# Shaping a minibinder against killer cell lectin-like receptor G1

An arginine sits in a loop of killer cell lectin-like receptor subfamily G member 1 from Archelosauria, offering a positive charge amid aromatic and aliphatic neighbours. This surface was the target for a 65-residue helical minibinder. No affinity was measured, and every structure and outcome described here is a computed prediction.

Target sequence: MGYDGRCYYFSNGTRNWNESLEFCSSLDASLVIIKTKSDLEIINRYKEHFYYWIGLAKGAEGWRWVDGSPFTNDIITLENEAPNLNCGYLNTEKIVTIACESLRRWICIRDVNPTFGPSRAAS

Starting binder: SPIFYILDLKLQKIMSADGLDALDDLFHKHVNKPGGEKEFLRKVYKKLSPDKRTAMLKIVKEVLQ

The two are predicted to dock like this:
Amino acid sequence: MGYDGRCYYFSNGTRNWNESLEFCSSLDASLVIIKTKSDLEIINRYKEHFYYWIGLAKGAEGWRWVDGSPFTNDIITLENEAPNLNCGYLNTEKIVTIACESLRRWICIRDVNPTFGPSRAAS
Amino acid sequence: SPIFYILDLKLQKIMSADGLDALDDLFHKHVNKPGGEKEFLRKVYKKLSPDKRTAMLKIVKEVLQ
């Protein structure tokens, strides 16, 4: 499923967080990252009413997206209530934390290499 | 409690993909509350089909031994 030069995959099956990340990597993708309100609006438009793993996990340096950038509460709220709940999933409104071994659907994102990439038509 | 987390993870194994979301909501509603484990188990049991109720009771028995 593609949009704005990005392709999304919404799983029908379930895996734990790490297995979901590995699945996305096998497609040259990653678990989805939500940096802007537009990102969230696109995801919500196409996702079903299920809860999905996203590319957010807690490490030694706190909550970080899989690209290494830190999580901020600017766009969406994180419910982070307890120890050992180190992975995030998207419900209808919020990011919720849970054990990374939990099973759920996931979302991958891959940037599609558009035909308009490095100005190949202009020389 | 460690038991509550273990029960949640094991119960996920018998849930359909659609049931996992409801299980997660129940987990978070009851975690770290007095009597929460019992209420969690009671509500999960109520939502399950007869086949899955049998599987759940087996899990609970194994975990609480």
């Amino acid at each position: 499923m593609g949009y704005d030069g990005r392709c999304y995959y919404f799983s029908n099956g379930t895996r734990n967080w790490n297995e979901s990340l590995e699945f996305c990597s096998s497609l040259d993708a990653s678990l989805v990252i939500i940096k802007t309100k537009s990102d969230l609006e696109i995801i919500n438009r196409y996702k079903e009413h299920f809860y999905y793993w996203i590319g957010l996990a807690k490490g030694a340096e706190g909550w970080r997206w899989v690209d290494g950038s830190p999580f901020t509460n600017d766009i969406i709220t994180l419910e982070n209530e307890a120890p050992n709940l180190n992975c995030g999933y998207l419900n209808t409104e919020k990011i919720v934390t849970i054990a990374c071994e939990s099973l759920r659907r996931w979302i991958c994102i891959r940037d599609v290499n558009p035909t308009f990439g490095p100005s190949r038509a202009a020389s | 409690s460690p038991i509550f987390y273990i029960l949640d993870l094991k119960l996920q194994k018998i849930m359909s993909a659609d049931g996992l979301d409801a299980l997660d909501d129940l987990f978070h509603k009851h975690v770290n509350k007095p009597g929460g484990e019992k209420e969690f188990l009671r509500k999960v049991y109520k939502k399950l089909s007869p086949d899955k109720r049998t599987a759940m009771l087996k899990i609970v028995k194994e975990v609480l031994q």

In the starting model, that arginine, the target's R104, formed salt bridges with D21 and D24 on the binder's helix 2. The binder's D25 hydrogen-bonded to target Y51, while helix 1 lay along the target loop from E101 to L103. Each trial applied one or more swaps to the running best and was compared with it. Swaps always refer to binder residues.

## Helix 1 and the S102 loop

Trial 1 combined D8Q and Q12S in helix 1 and was predicted to be beneficial. D8 had only grazed target I98, whereas Q8 rested against it and hydrogen-bonded to target S102. S12 stayed against S102 but gave up the glutamine's hydrogen bonds to that residue and to the target's L103 backbone. The binder's K13 now reached L103, and its F27 and H28 reached I98. A shorter side chain at 12 may have let the helices settle closer, though neither swap was tested alone. Both entered the running best.

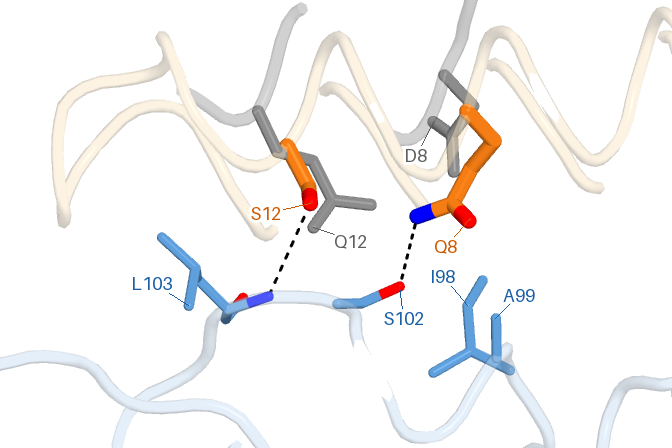
D8Q and Q12S beside target I98, S102 and L103, with old side chains gray, new ones orange and target residues blue. In every panel, a dashed line is a polar contact in that particular model; the text follows the consensus of the predictions, so the two can differ.

In trial 2, S12E and K13R in helix 1, with M56F in helix 4, were predicted to be strongly deleterious. E12 hydrogen-bonded to target S102 and the L103 backbone, R13 touched L103 as the lysine had, and position 56 stayed clear of the target. However, the binder's Q8 and F27 no longer nestled against target I98. Added hydrogen bonds evidently did not guarantee a better fit.

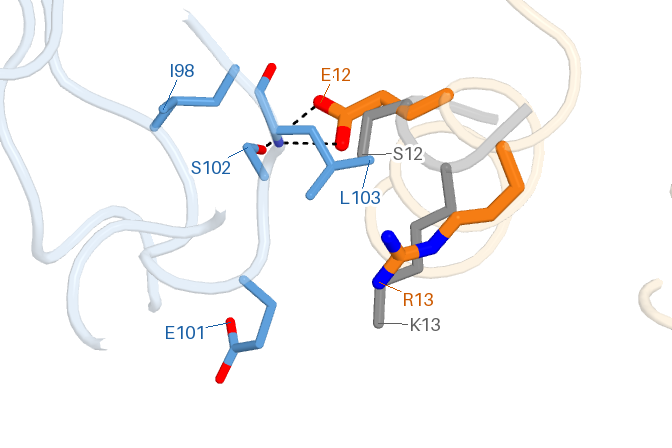
S12E and K13R near target I98, S102 and L103.

## Helix 2 against Y51 and R104

Trial 3 tested D21G alone, and the modelled interaction became far weaker. The aspartate had lain against target F50 and Y51, hydrogen-bonded to the Y51 backbone and paired with R104. With glycine, the binder could not be placed reliably. Glycine offers neither charge nor a side-chain hydrogen-bond acceptor, and it also tends to destabilize helices.

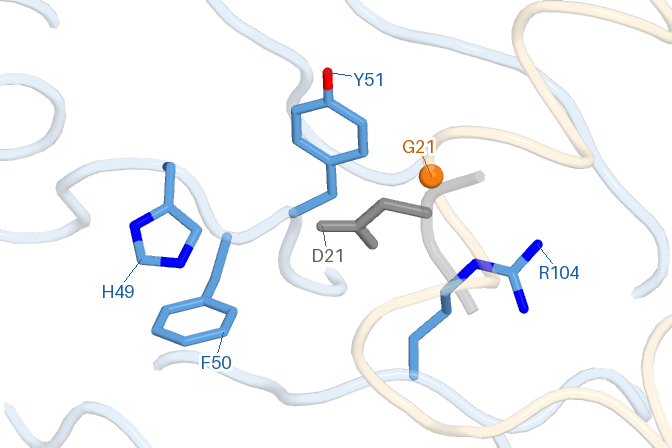
D21G beside target F50, Y51 and R104.

Trial 4 paired L20D with D21L and was predicted to impair binding severely. The binder's L20 had leaned on target T14 and L103, and no dependable arrangement emerged after the exchange. An acid one position earlier apparently could not stand in for D21, although either swap may have contributed.

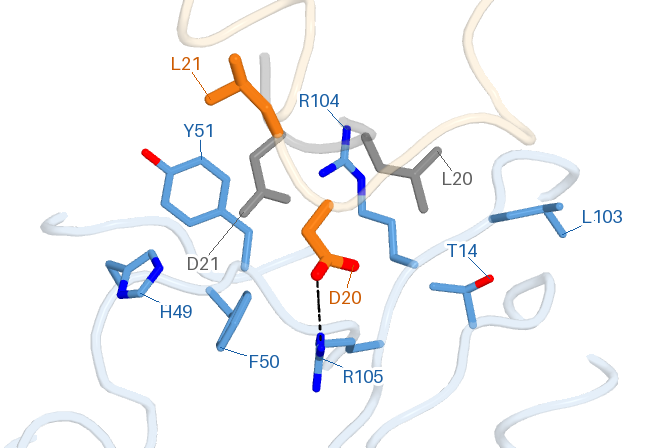
L20D and D21L among target T14, Y51, L103 and R104.

With L20V alone, trial 5 was more likely to bind, by the model. Valine gave up the leucine's contact with target T14 and only brushed L103 and R104. Nearby, the binder's A17 settled against target F50 and R105, while its D18 traded a salt bridge with R105 for a hydrogen bond to target H49. Less bulk at 20 may have given the neighbouring binder loop room to approach. V20 was carried forward.

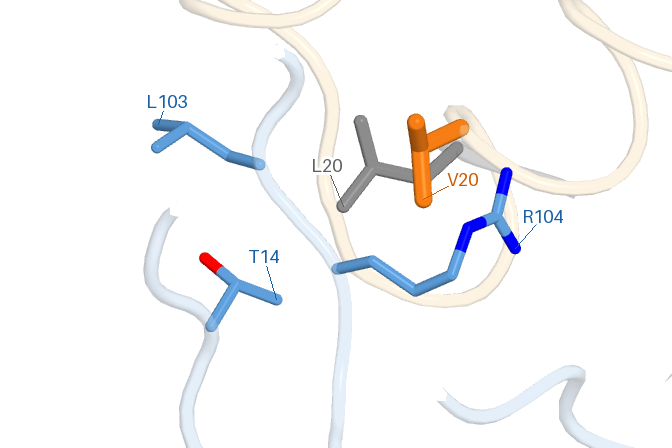
L20V beside target T14, L103 and R104.

## Where both helices meet the target loops

Trial 6 brought together Q8S, K13D and D21M, a combination predicted to be highly damaging. The swaps replaced Q8 beside target I98 and S102, reversed the charge next to target L103, and removed an acidic partner of target R104. The resulting complex was too uncertain to interpret, so the blame could not be divided.

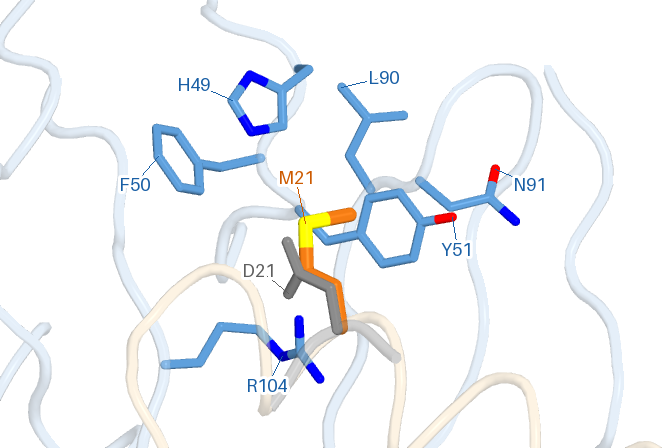
D21M near target F50, Y51 and R104, with the variant laid onto the earlier design's pose.

Trial 7 isolated S12E, which was predicted to be strongly deleterious by itself. Serine had fitted against target S102, but glutamate left the binder without a trustworthy placement. Its length could crowd this loop, and its charge might be unwelcome near target E101. This swap could have been enough to explain trial 2.

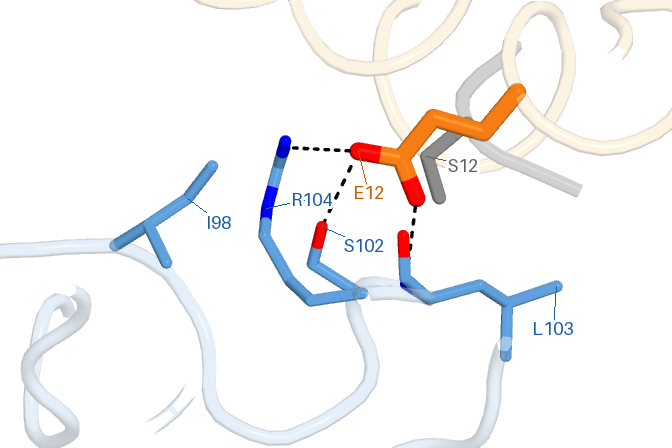
S12E beside target S102, L103 and R104.

In trial 8, Y5M and L9V in helix 1, together with A55E in helix 4, were predicted to improve binding. Y5 had touched target A82 and L85, whereas M5 lay across N84, L85 and A99, perhaps because a flexible chain follows this surface better than a rigid ring. V9 kept the leucine's contact with target E101, and position 55 remained off the interface.

The binder's S12 also gained a hydrogen bond to the target's L103 backbone. Its A17 and D18 recovered their backbone hydrogen bond and salt bridge, respectively, to target R105, while A17 left target F50 and D18 let go of target H49. All three swaps joined the running best, with no way to credit one alone.

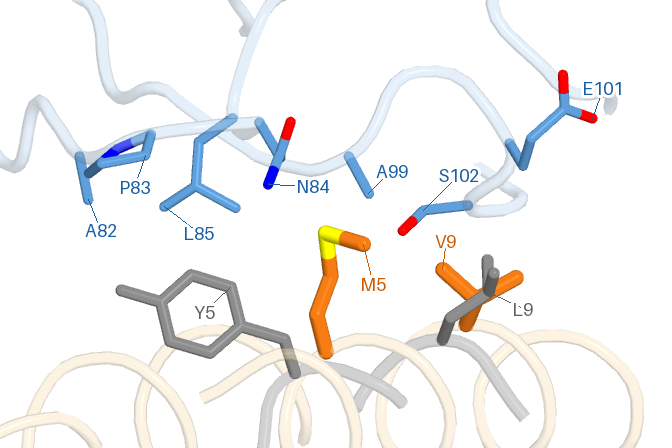
Y5M and L9V near target N84, L85, A99 and E101.

## The edge around L103 and R105

Trial 9 restored two starting residues through S12Q and V20L, and the modelled interaction weakened sharply. Q12 added contact with target L103, and L20 again reached T14 and L103. Yet the binder's K13 slipped off L103, and its A17 lost hold of target R105. The larger side chains seemed to make their own contacts at their neighbours' expense.

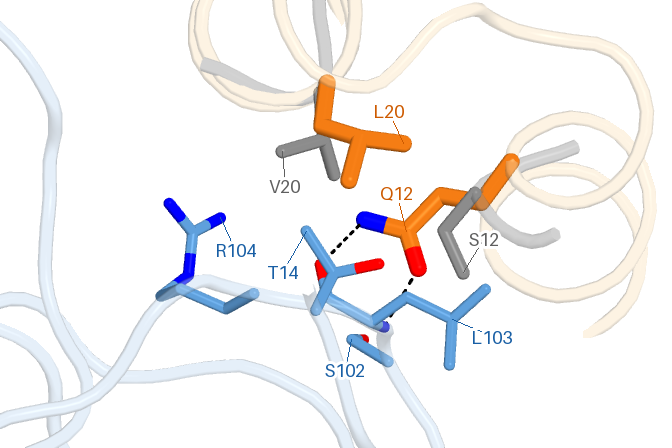
S12Q and V20L beside target T14, S102 and L103.

Trial 10, carrying M5Y, K13R and D18P, was less likely to bind, by the model. Y5 retained only target N84 from the methionine's patch, while R13 still touched target L103. At the start of helix 2, P18 stayed against target F50 but could not reproduce the aspartate's salt bridge to R105, and the binder's A17 lost its hydrogen bond there too. Either weakened patch might account for the decline.

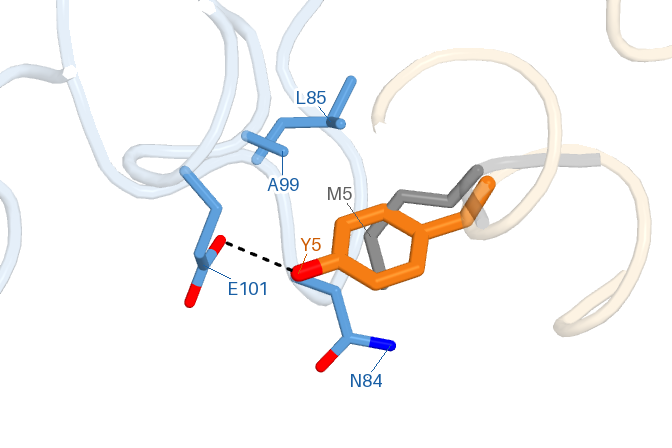
M5Y near target N84, L85 and A99.

## Helix 2 from Y51 to the V96 strand

Trial 11 made the single swap D21S and was predicted to impair binding greatly. The model found no convincing way to seat the binder. Serine can hydrogen-bond, but it is short and neutral, so it probably could not link the target's Y51 backbone and R104 as aspartate had.

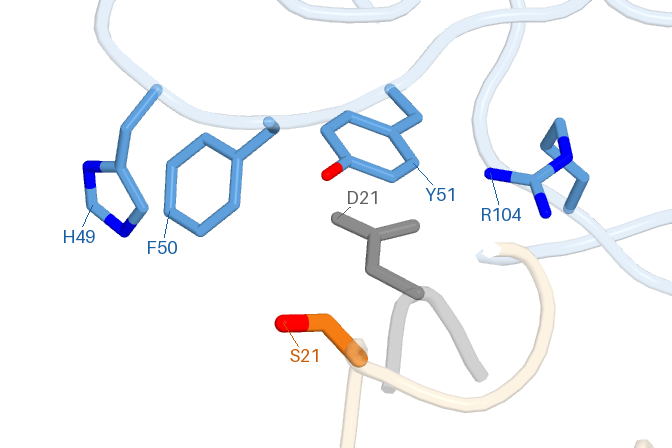
D21S beside target Y51 and R104, with the variant laid onto the earlier design's pose.

For trial 12, D21S together with D25A was predicted to be very damaging. The binder's D25 had touched and hydrogen-bonded to target Y51, and alanine has no polar side chain to offer. Placement was again unresolved. Since D21S alone had the same effect, this revealed little about D25.

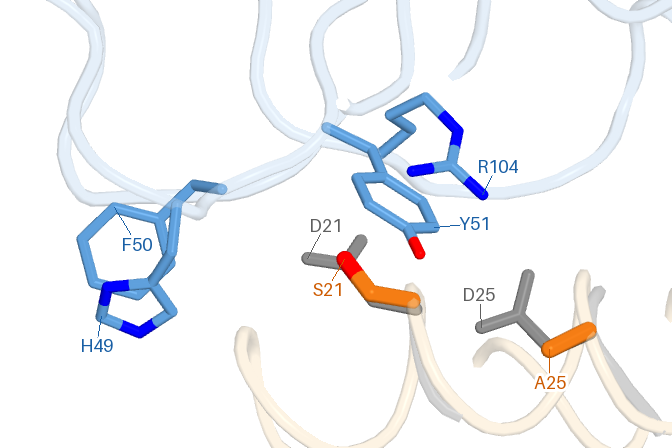
D21S and D25A near target F50, Y51 and R104, with the variant laid onto the earlier design's pose.

Trial 13 combined S12Q, H28E and E55I, and the binder became much less likely to bind, by the model. H28 had rested against target N80 and V96 and hydrogen-bonded to the T97 backbone, while E55 had no lasting target contact. Glutamate at 28 would replace a ring with a charge beside a hydrophobic strand residue. That explanation remained tentative, because no reliable complex formed and position 12 had also grown.

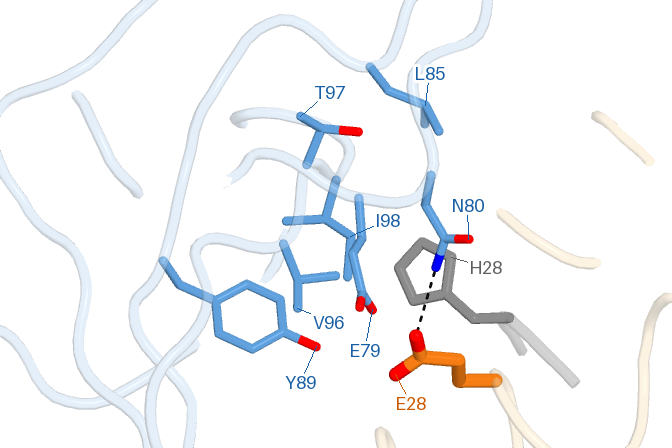
H28E near target N80, V96 and T97.

## The aromatic patch and the flanking helix

In trial 14, M5I, Q8M and D21N were predicted to be strongly deleterious. I5 kept only target L85, and M8 touched target I98 and S102 without the glutamine's hydrogen bond. N21 preserved the hydrogen bond to the target's Y51 backbone and added one to the H49 backbone, but the salt bridge to R104 was gone. The binder's A17 also left target R105. Asparagine's similar shape appeared to preserve the seating without replacing the charge, though the other swaps clouded the comparison.

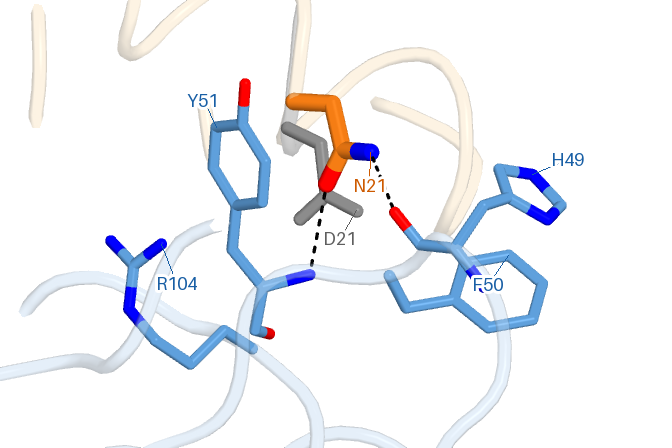
D21N beside target H49, F50, Y51 and R104.

Trial 15 joined D18Y with V20L and was predicted to impair binding. Y18 lay against target F50, as the aspartate had, but could form no salt bridge with R105. L20 regained target T14 and L103, and the binder's A17 detached from R105, echoing trial 9. The extra hydrophobic contact seemingly did not repay those losses.

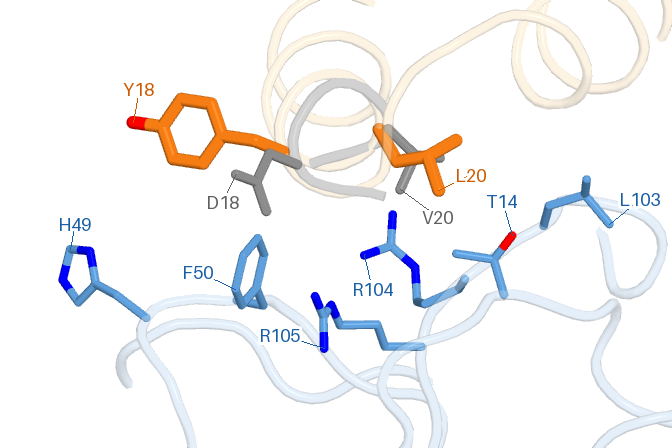
D18Y and V20L near target T14, F50, L103 and R105.

With M5F and D21F in trial 16, the modelled interaction was far weaker. Rigid rings replaced the methionine beside target L85 and the aspartate beside target Y51 and R104, and no credible binding geometry emerged. Despite its aromatic neighbours, position 21 appeared to need polar, charged chemistry, though M5F may also have hurt.

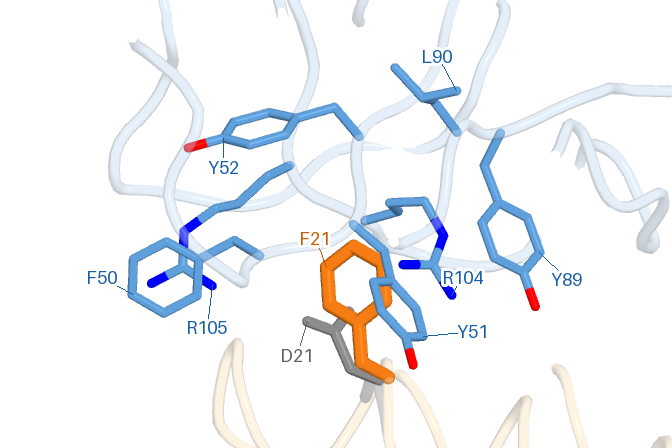
D21F near target F50, Y51 and R104, with the variant laid onto the earlier design's pose.

## Around I98 and S102

Trial 17 reversed the first swaps with Q8D and S12Q and was predicted to be highly deleterious. D8 only skimmed target I98 and S102, losing the glutamine's hydrogen bond. Q12 still bonded to the target's L103 backbone, but the binder's K13 lost L103 and its A17 no longer rested against target R105. This reinforced the preference for a longer neutral residue at 8 paired with a small one at 12.

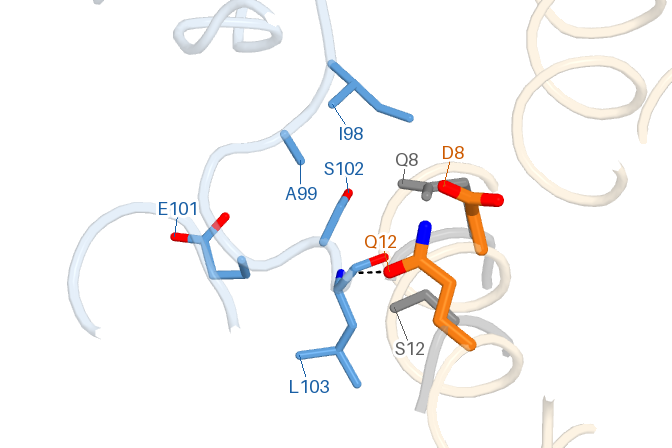
Q8D and S12Q beside target I98, S102 and L103.

Trial 18 introduced Q8T, S12I and H28F, which were predicted to damage binding heavily. Threonine shortened the reach toward target I98, isoleucine added branched bulk beside target S102, and phenylalanine lacked the ring nitrogens of the histidine that had bonded to the target's T97 backbone. The binder's position was too doubtful to tell which mattered most.

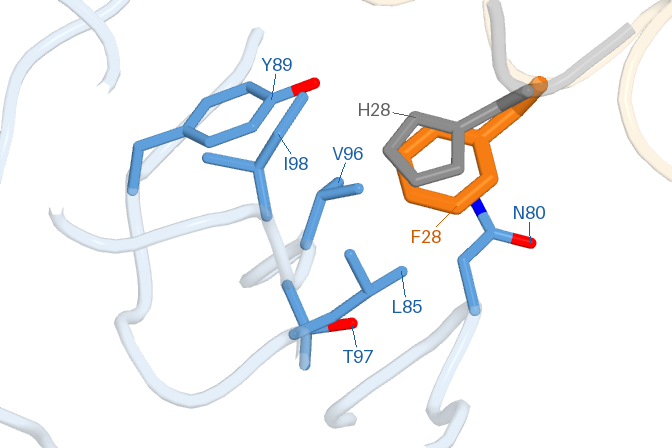
H28F near target N80, V96 and T97, with the variant laid onto the earlier design's pose.

## What the site favors

The overall best was the design from trial 8, carrying Y5M, D8Q, L9V, Q12S, L20V and A55E. It was predicted to bind far better than the start, with a confidently modelled interface.

Final binder: SPIFMILQVKLSKIMSADGVDALDDLFHKHVNKPGGEKEFLRKVYKKLSPDKRTEMLKIVKEVLQ

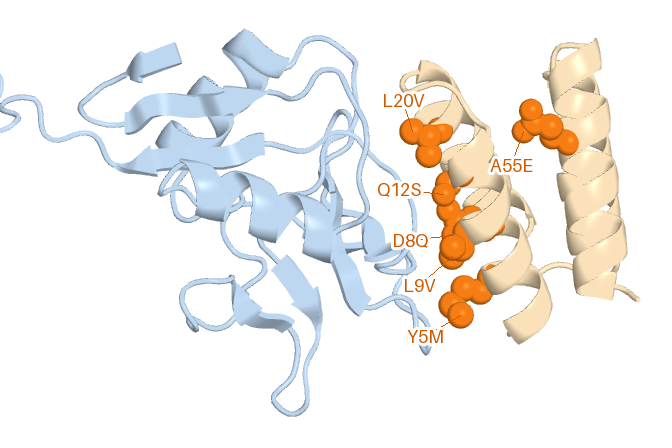
The final complex, with the target pale blue, the binder pale orange and side chains that differ from the start as orange spheres.

Above all, the predictions favored aspartate at binder position 21, linking the target's Y51 backbone and R104. Every variant that replaced it fared far worse. Around it, the binder's D24 also paired with R104, D25 bonded to Y51, D18 paired with target R105, and H28 met the target's V96 and T97. These were worth keeping, although none was tested alone.

At binder positions 12 and 20, the predictions favored the compact serine and valine, which seemed to leave K13 and A17 room to reach target L103 and R105. On helix 1, they also favored neutral glutamine at 8 against target I98 and S102, and flexible methionine at 5 across target N84, L85 and A99, both on evidence from combined swaps. The changes to avoid, by the model, were removing the acid at 21, placing glutamate or other larger residues at 12, and adding bulk at 20 at the expense of neighbouring contacts.